# Shaping a minibinder for mandelate racemase, swap by swap

The target, mandelate racemase: MTIVRVDTATTALPLPEPLHLGAMTVTHREYSAVQVTADDGTIGVAYCLSREAPMAEIVERLVAPHAIGADADDPAAAWERMLRGSAIVGRVGLVRRAIGLVDIALWDIAARRAGVPLWTLLGTGEGPRDAMLVAAYPSPNRTPREVADEVLGQAAGWSQVKISRIPDPAYMRDLIAMLNAELPAKTGLVVDAGFGWNDADAALAEIAQWGDPRLAWLEDPLLPEDAEGVARIRRGCGLAVAVGDEVTDPAVLKALVDVGGVDALRLDVVAIGGVTPARELIAWAAERGVPLSGHVYPEVTAHLGIQVETFARGINPYDPAPSFIKGGPRFSGGVTPGGAPGLGFALDSTVFRFERN

The starting design, an 80-residue minibinder: MSERERRHEERRRAIERLREKYPPSDPEQFDRLARFAVKNDTFFELFVAAFASGDEELVEAFRKGGGPEGARLLERARRA

Folding the sequences together gives this model.
């Protein structure tokens, strides 16, 4: 059984309301998807948050030619073909994300052909998975009280809720204090800094102004390649630290662990290059006692057996499942991937229109 | 024949012997899982351990994706 076809599509989906991120206003989220076909007619699918990157074109030109002709029951061998075939311009970055998009679809095919859900092939168990909600992005146009009320209105049923940092220490102090006092005792607070500090000294000086923050973790304080700087922040602020949301190079994540820079790794299954390298990294981290938390893609991440992340309706087109899928995991007291073969979902054909050419 | 292809052929023969010695209750499911097991080292070990056990409870635990039961299943396979 061989792969015979790779189709791509890109669409932009509106948010219910404009999302204000400092000087930027986001009204839509862009997604790219693949539909991969084996010669027995089995179809696997995957999607990514493309953020205006030319993901469909990268898949078509640089990755798909190396997936076609691959063994439908051996995604790891197909992954190697895609990596090697694109190595001159790829290995990391957008090409690695494109490999990831195709690899997820190949694992979907392999699991569908095996007649089991993907988590069976991966050996990760039926769930449920622990889950976090990205609940709100603060902005200067809203008070800490308004943001806290938005988070609290959505907190029930989540083990963690996430807010983003803004560069206003008094605002963050007040918001964190409200949430620390008012969130359910079992619900952790995550603050995502989005690489917002230039160095550890700047991060530590600002965090010192947050009062007495109680966080499940501080996320992505610096660019992840500065593993020593991340480690310095962790030791200096006394908060747990997690890093990895957009990392495409596994060596960067391993360096963070090796220097004692993190309490957890964040793992984006598309960015890291697909299920194939994700399962290796999960095993590597488990041997070292480092937990992983998924970035985006709750319906794929649930099969990997790690913490799942999803989004409030105003941040991505989710509630809490993506609006553009049919089927997928159940969100009830955690995230259960379910017993359907493969990834257990289909892409909405009215949203993703695959063209043959 | 490459080393990879030789390993896959050895596994096909081992799975054929497993099927003969421990006939599965659902032969079609067995054969679907076997195609993947031929090509995946870890899954092959768990697949063989589950179906050689003769224990439908362990086969069902394997179908549910292992987790703590997968680790116990692998441990039993190593003792046998």

The site on the target combines a hydrophobic patch (Trp107, Ala110, Ala114, Val116, Leu121), an acidic loop (Asp71, Asp73, Asp74) and a stretch running from Trp119 to Glu126. Arg113 and Arg279 add positive charge. The binder meets this surface mainly with its second helix, helped by the other three.

Nothing here has been made or tested: structures and binding effects alike are computed. Each mutant is built from the best design so far, the current lead, and compared with it.

## 1. Arg4→Ser, Phe36→Leu, Glu56→Pro and Lys64→Arg

Q: Is predicted binding preserved with these swaps?

A: No, it's greatly reduced, and the mutant has no reliable bound position. In the starting binder, Arg4 forms a salt bridge with the target's Asp74, Phe36 lies against Trp107, Ala110 and Leu121, and Lys64 rests on Trp119. Glu56 makes no lasting contact, but proline could disrupt its helix. The lost charge, the lost ring and the proline are all plausible causes, and we can't separate them.

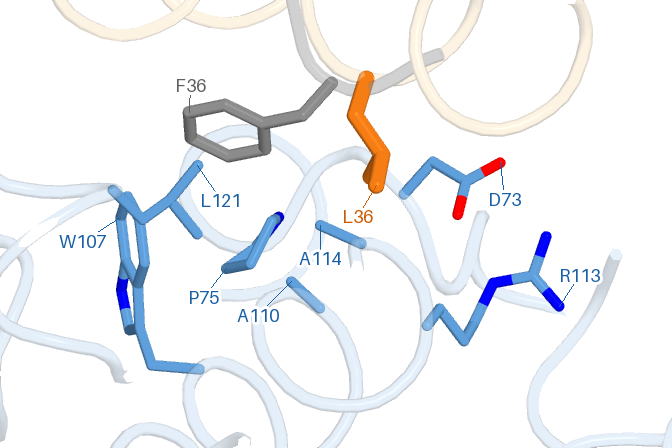
Phe36→Leu near target residues including Trp107, Ala110 and Leu121, with the old side chain gray, the new one orange and the target's residues blue. These views use one predicted model apiece and draw its polar contacts as dashes; the text counts only contacts that most of the models share.

## 2. Lys64→Glu

Q: Lys64→Glu would impair recognition of the target. True?

A: True, recognition is predicted to suffer. Lys64, in the binder's fourth helix, leans on the target's Trp119, while the glutamate version can't be placed with confidence. The target's Glu126 is nearby, so a negative charge may be unwelcome.

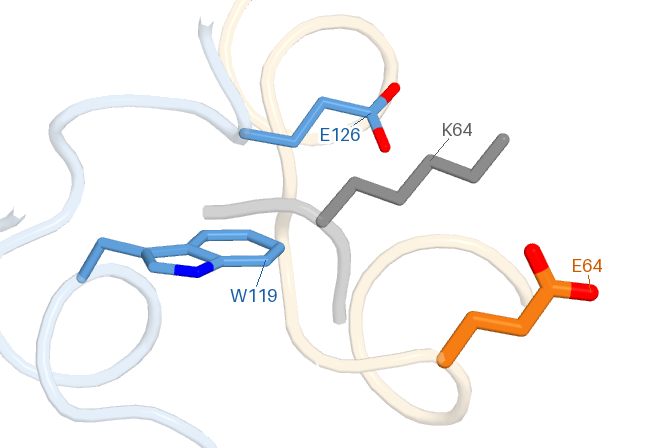
Lys64→Glu, overlaid on the earlier design's pose, with the target's Trp119 and Glu126.

## 3. Phe62→Tyr

Q: Is Phe62→Tyr favourable or unfavourable for binding?

A: Strongly unfavourable, by prediction, with no dependable bound arrangement. The binder's Phe62 only grazes the target's Thr120, so the contacts don't explain such a drop. Perhaps the added hydroxyl disturbs packing around the fourth helix.

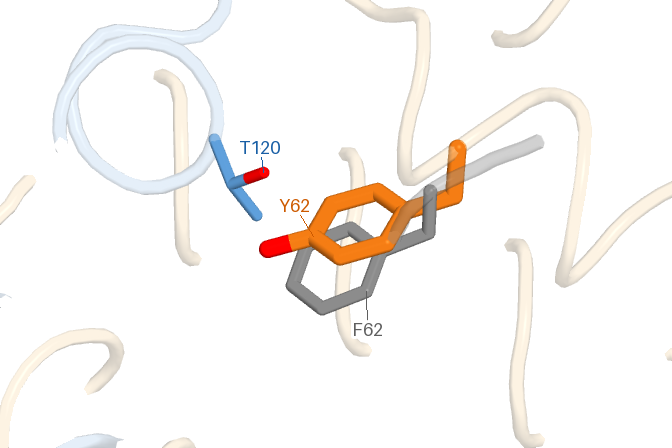
Phe62→Tyr beside the target's Thr120.

## 4. Leu46→Arg

Q: What happens to binding if we go with Leu46→Arg?

A: It's predicted to improve. Leu46, in the binder's third helix, has no consistent target contact, whereas arginine hydrogen-bonds to the backbone of the target's Thr120. Its length and hydrogen-bond donors probably suit it to reaching an exposed carbonyl. Elsewhere, the binder's Arg4 settles against Ala77, and Lys39 stops packing against Asp71. This mutant becomes the current lead.

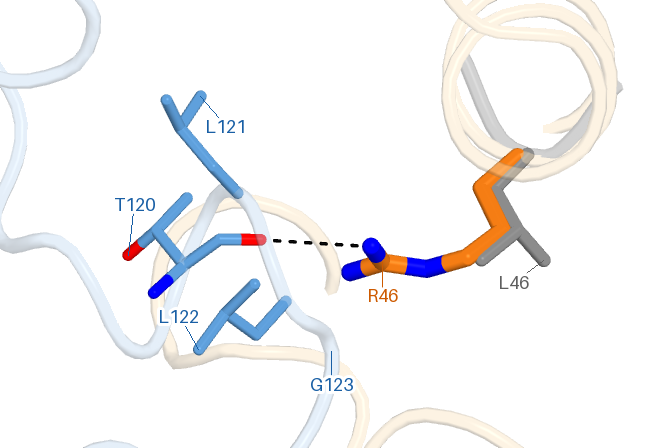
Leu46→Arg alongside the target's Thr120, Leu121, Leu122 and Gly123.

## 5. Thr42→Asp

Q: Does the Thr42→Asp mutant keep its hold on the target?

A: Yes, and predicted binding improves. Thr42, in the third helix, just brushes the target's Arg279, and aspartate turns that into a salt bridge. The binder's Lys39 also regains its packing against Asp71. Arg46 now sits near the like-charged Arg279, a repulsion the new acid may soften. Asp42 joins the current lead.

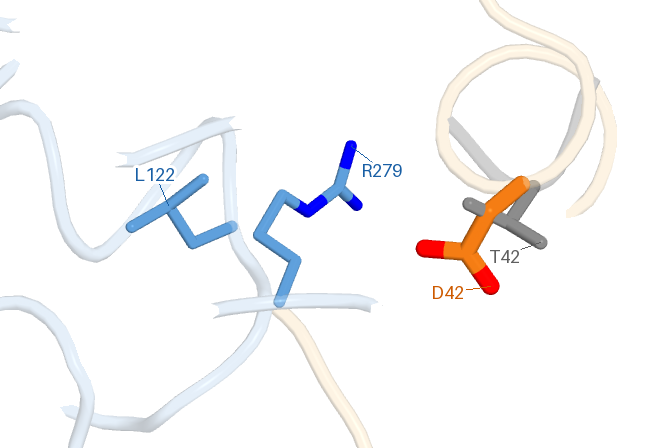
Thr42→Asp with the target's Leu122 and Arg279.

## 6. Asn40→Asp

Q: True or false: Asn40→Asp would impair recognition?

A: False; the prediction is that recognition improves. Asn40, in the loop between the binder's second and third helices, makes only glancing contact with the target's Trp107 and Arg279. Aspartate has nearly the same shape but forms a salt bridge with Arg279, which points to charge as the benefit. Lys39's packing against Asp71 slips again, though their salt bridge holds. Asp40 is carried forward.

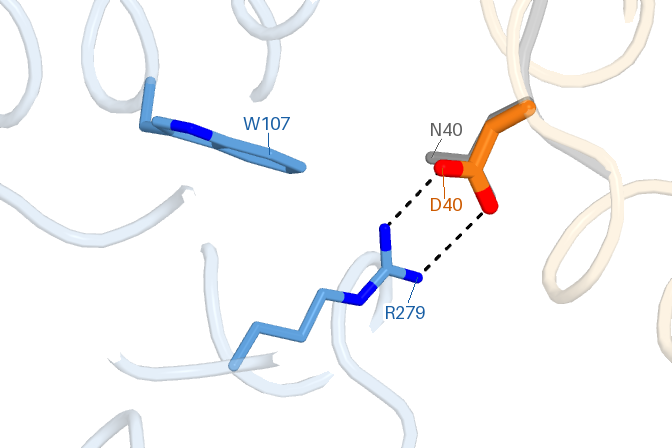
Asn40→Asp with the target's Trp107 and Arg279.

## 7. Lys39→Arg, Asp40→Asn, Phe62→Met and Gly65→Lys

Q: Taken together, are these swaps favourable or unfavourable?

A: Unfavourable for predicted binding. Arg39 keeps the salt bridge to the target's Asp71 and lies along the acidic loop, while Met62 skims Thr120 as phenylalanine does. But Asn40 gives up the salt bridge to Arg279, and Lys65 loses glycine's backbone hydrogen bond with Thr124. The binder's Arg63 also trades its bond to Thr120 for contact with Trp119 and a salt bridge with Glu126. Undoing the previous gain is a likely contributor, though this mutant doesn't isolate it.

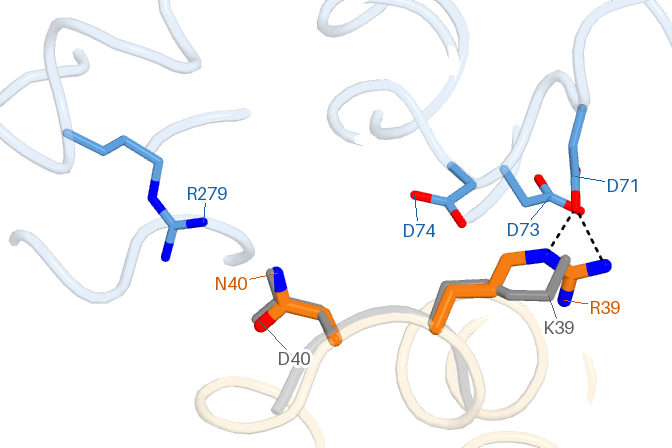
Lys39→Arg and Asp40→Asn with the target's Asp71, Asp73, Asp74 and Arg279.

## 8. Leu33→Met, Lys39→His, Arg63→Val and Gly65→Asn

Q: What does this combination do to binding?

A: Modelled binding gets weaker. Met33 covers the target's Val116 as leucine does. His39 hydrogen-bonds to Asp71 and Asp74 but, being mostly neutral, loses the salt bridge. Val63 and Asn65 exchange backbone hydrogen bonds to Thr120 and Thr124 for faint contacts. The binder's Pro68 gains Thr124, while Arg4 leaves Ala77. Any of these losses could matter.

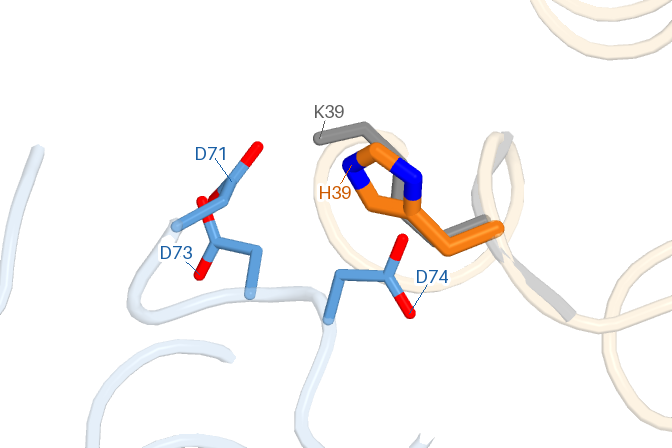
Lys39→His facing the target's Asp71, Asp73 and Asp74.

## 9. Phe43→Ala

Q: Is binding preserved in the Phe43→Ala mutant?

A: No, it's predicted to fall. Phe43, in the binder's third helix, presses against the target's Thr120 and Leu121, while alanine scarcely reaches Leu121. Arg4 also loses Ala77. Removing the ring probably leaves hydrophobic surface uncovered.

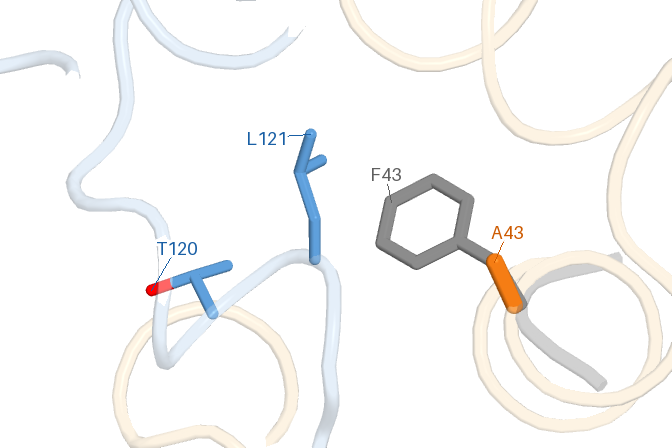
Phe43→Ala with the target's Thr120 and Leu121.

## 10. Lys39→Arg

Q: On its own, Lys39→Arg would impair recognition. True?

A: Not true; predicted recognition stays steady. Both side chains reach from the second helix to form a salt bridge with the target's Asp71 and rest against Asp74. Arginine's extra packing against Asp71 and Asp73 brings no clear benefit, so the current lead keeps lysine. This suggests that either positive residue will do, and that mutant 7's trouble lies elsewhere.

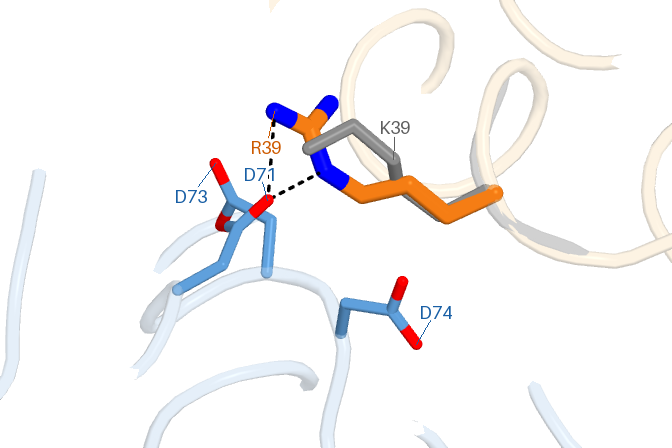
Lys39→Arg with the target's Asp71, Asp73 and Asp74.

## 11. Lys64→Met

Q: Would you call Lys64→Met favourable or unfavourable?

A: Neither; it looks neutral in the prediction and isn't kept. In the current lead, Lys64 forms a backbone-to-backbone hydrogen bond with the target's Glu126. Methionine has only light contact with Trp119, Gly125 and Glu126. Set beside mutant 2, made on an earlier design, this suggests that avoiding negative charge here matters more than having positive charge.

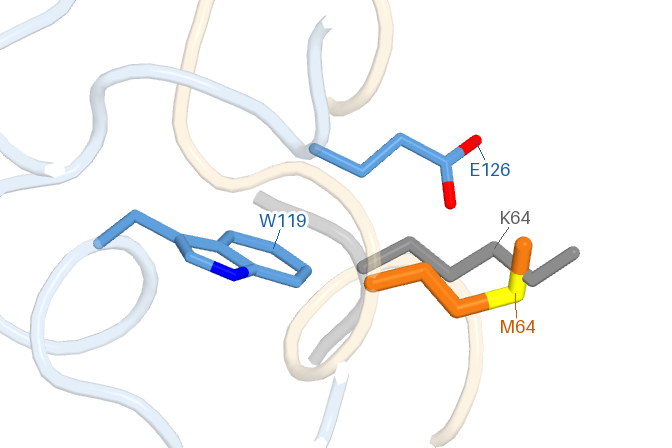
Lys64→Met near the target's Trp119 and Glu126.

## 12. Arg32→Leu, Arg35→Lys, Lys39→Tyr and Asp40→Glu

Q: How does binding respond if we make all of these swaps?

A: It's predicted to weaken sharply, leaving no trustworthy pose. In the current lead, Arg32 lies against the target's Ala114, and Arg35 hydrogen-bonds to the backbone of Arg113 despite their like charges. Lys39 and Asp40 form salt bridges with Asp71 and Arg279. Tyrosine removes one charge and glutamate shifts another, but with so much altered around the second helix, no single swap can be blamed.

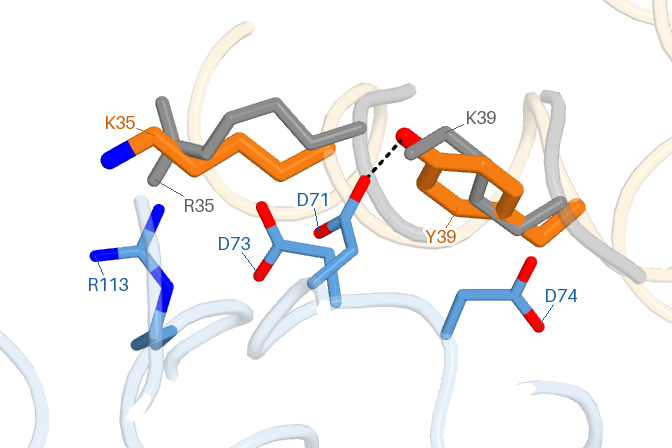
Lys39→Tyr and Arg35→Lys with the target's Asp71, Asp73, Asp74 and Arg113.

## 13. Gly67→Ser

Q: Is binding retained with Gly67→Ser?

A: Yes, predicted binding is essentially preserved. Gly67, in a binder loop, shares a backbone hydrogen bond with the target's Gly123, whereas serine only brushes Glu126. That bond seems dispensable, but the swap offers no gain and glycine stays.

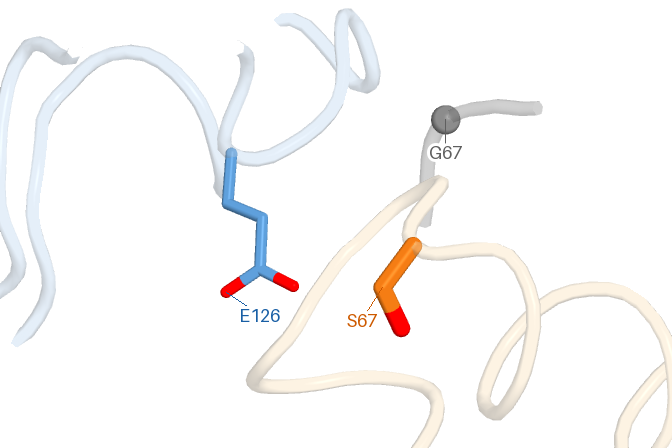
Gly67→Ser near the target's Glu126, with the old binder overlaid on the new pose.

## 14. Tyr22→Val, Leu58→Val, Arg63→Leu and Lys64→Arg

Q: These swaps would impair recognition. True?

A: Not true; recognition is expected to improve. Binder positions 22, in a loop, and 58, in the fourth helix, have no regular target contact before or after. Leu63 retains the backbone hydrogen bond to the target's Thr120, so that bond doesn't require arginine. Arg64 keeps the backbone bond with Glu126 and also packs against it. That closer fit may help, as may changes within the binder, but the credit belongs to the group. All four swaps enter the current lead.

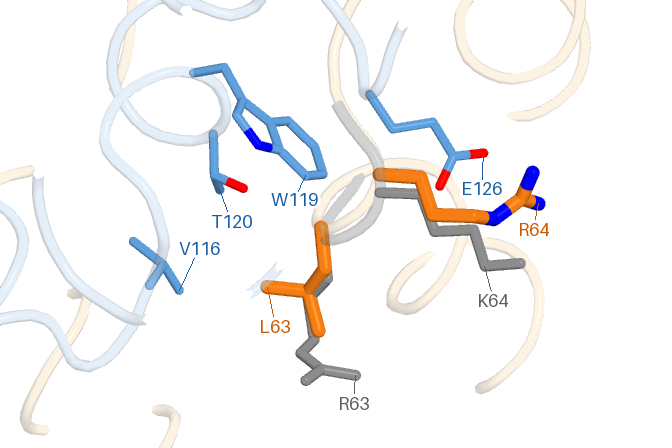
Lys64→Arg and Arg63→Leu with the target's Val116, Trp119, Thr120 and Glu126.

## 15. Asp40→Asn

Q: Is Asp40→Asn alone favourable or unfavourable?

A: Unfavourable, according to the prediction. The salt bridge with the target's Arg279 gives way to a hydrogen bond with the backbone of Asp73. The binder's Phe36 gains Ala110, and Arg4 loses Ala77. This mirrors mutant 6 and strengthens the case for the charge, so aspartate stays.

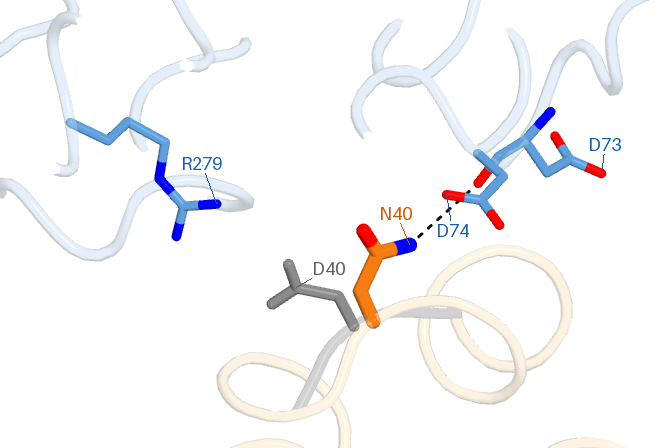
Asp40→Asn with the target's Asp73, Asp74 and Arg279.

## The resulting design

The best design is mutant 14, carrying Tyr22→Val, Asn40→Asp, Thr42→Asp, Leu46→Arg, Leu58→Val, Arg63→Leu and Lys64→Arg. It is predicted to bind far better than the starting design, with a confidently modelled interface.

Its sequence: MSERERRHEERRRAIERLREKVPPSDPEQFDRLARFAVKDDDFFERFVAAFASGDEEVVEAFLRGGGPEGARLLERARRA

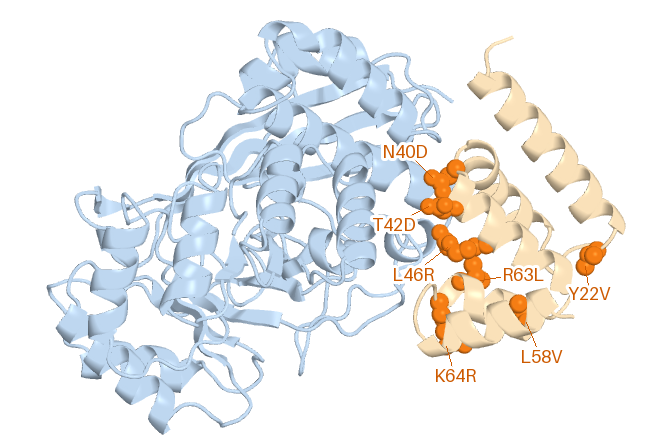
The final complex, with the target pale blue, the binder pale orange and side chains that differ from the start shown as orange spheres.

## What this target wants

The predictions favour a hydrophobic centre ringed by matched charges. The binder's Phe36 covers the target's Pro75, Trp107 and Leu121, Phe43 also meets Leu121, and Leu33 and Arg32 rest on Val116 and Ala114. Of these, only position 43 is tested alone, and it prefers the bulky ring to alanine.

Facing the target's acidic loop, the binder uses Arg4 against Asp74 and lysine or arginine at 39 against Asp71. Near Arg279, the predictions favour aspartate at 40 and 42, although only Asp40's salt bridge persists in the final model.

The target's backbone offers further anchors. The binder's Arg46 bonds to Thr120 and Leu121, Arg35 to Arg113, and the main chain at 63 and 64 to Thr120 and Glu126.

The predictions argue against removing the charge at 40, trimming Phe43 to alanine, and placing glutamate at 64 or tyrosine at 62, even though that last position hardly meets the target.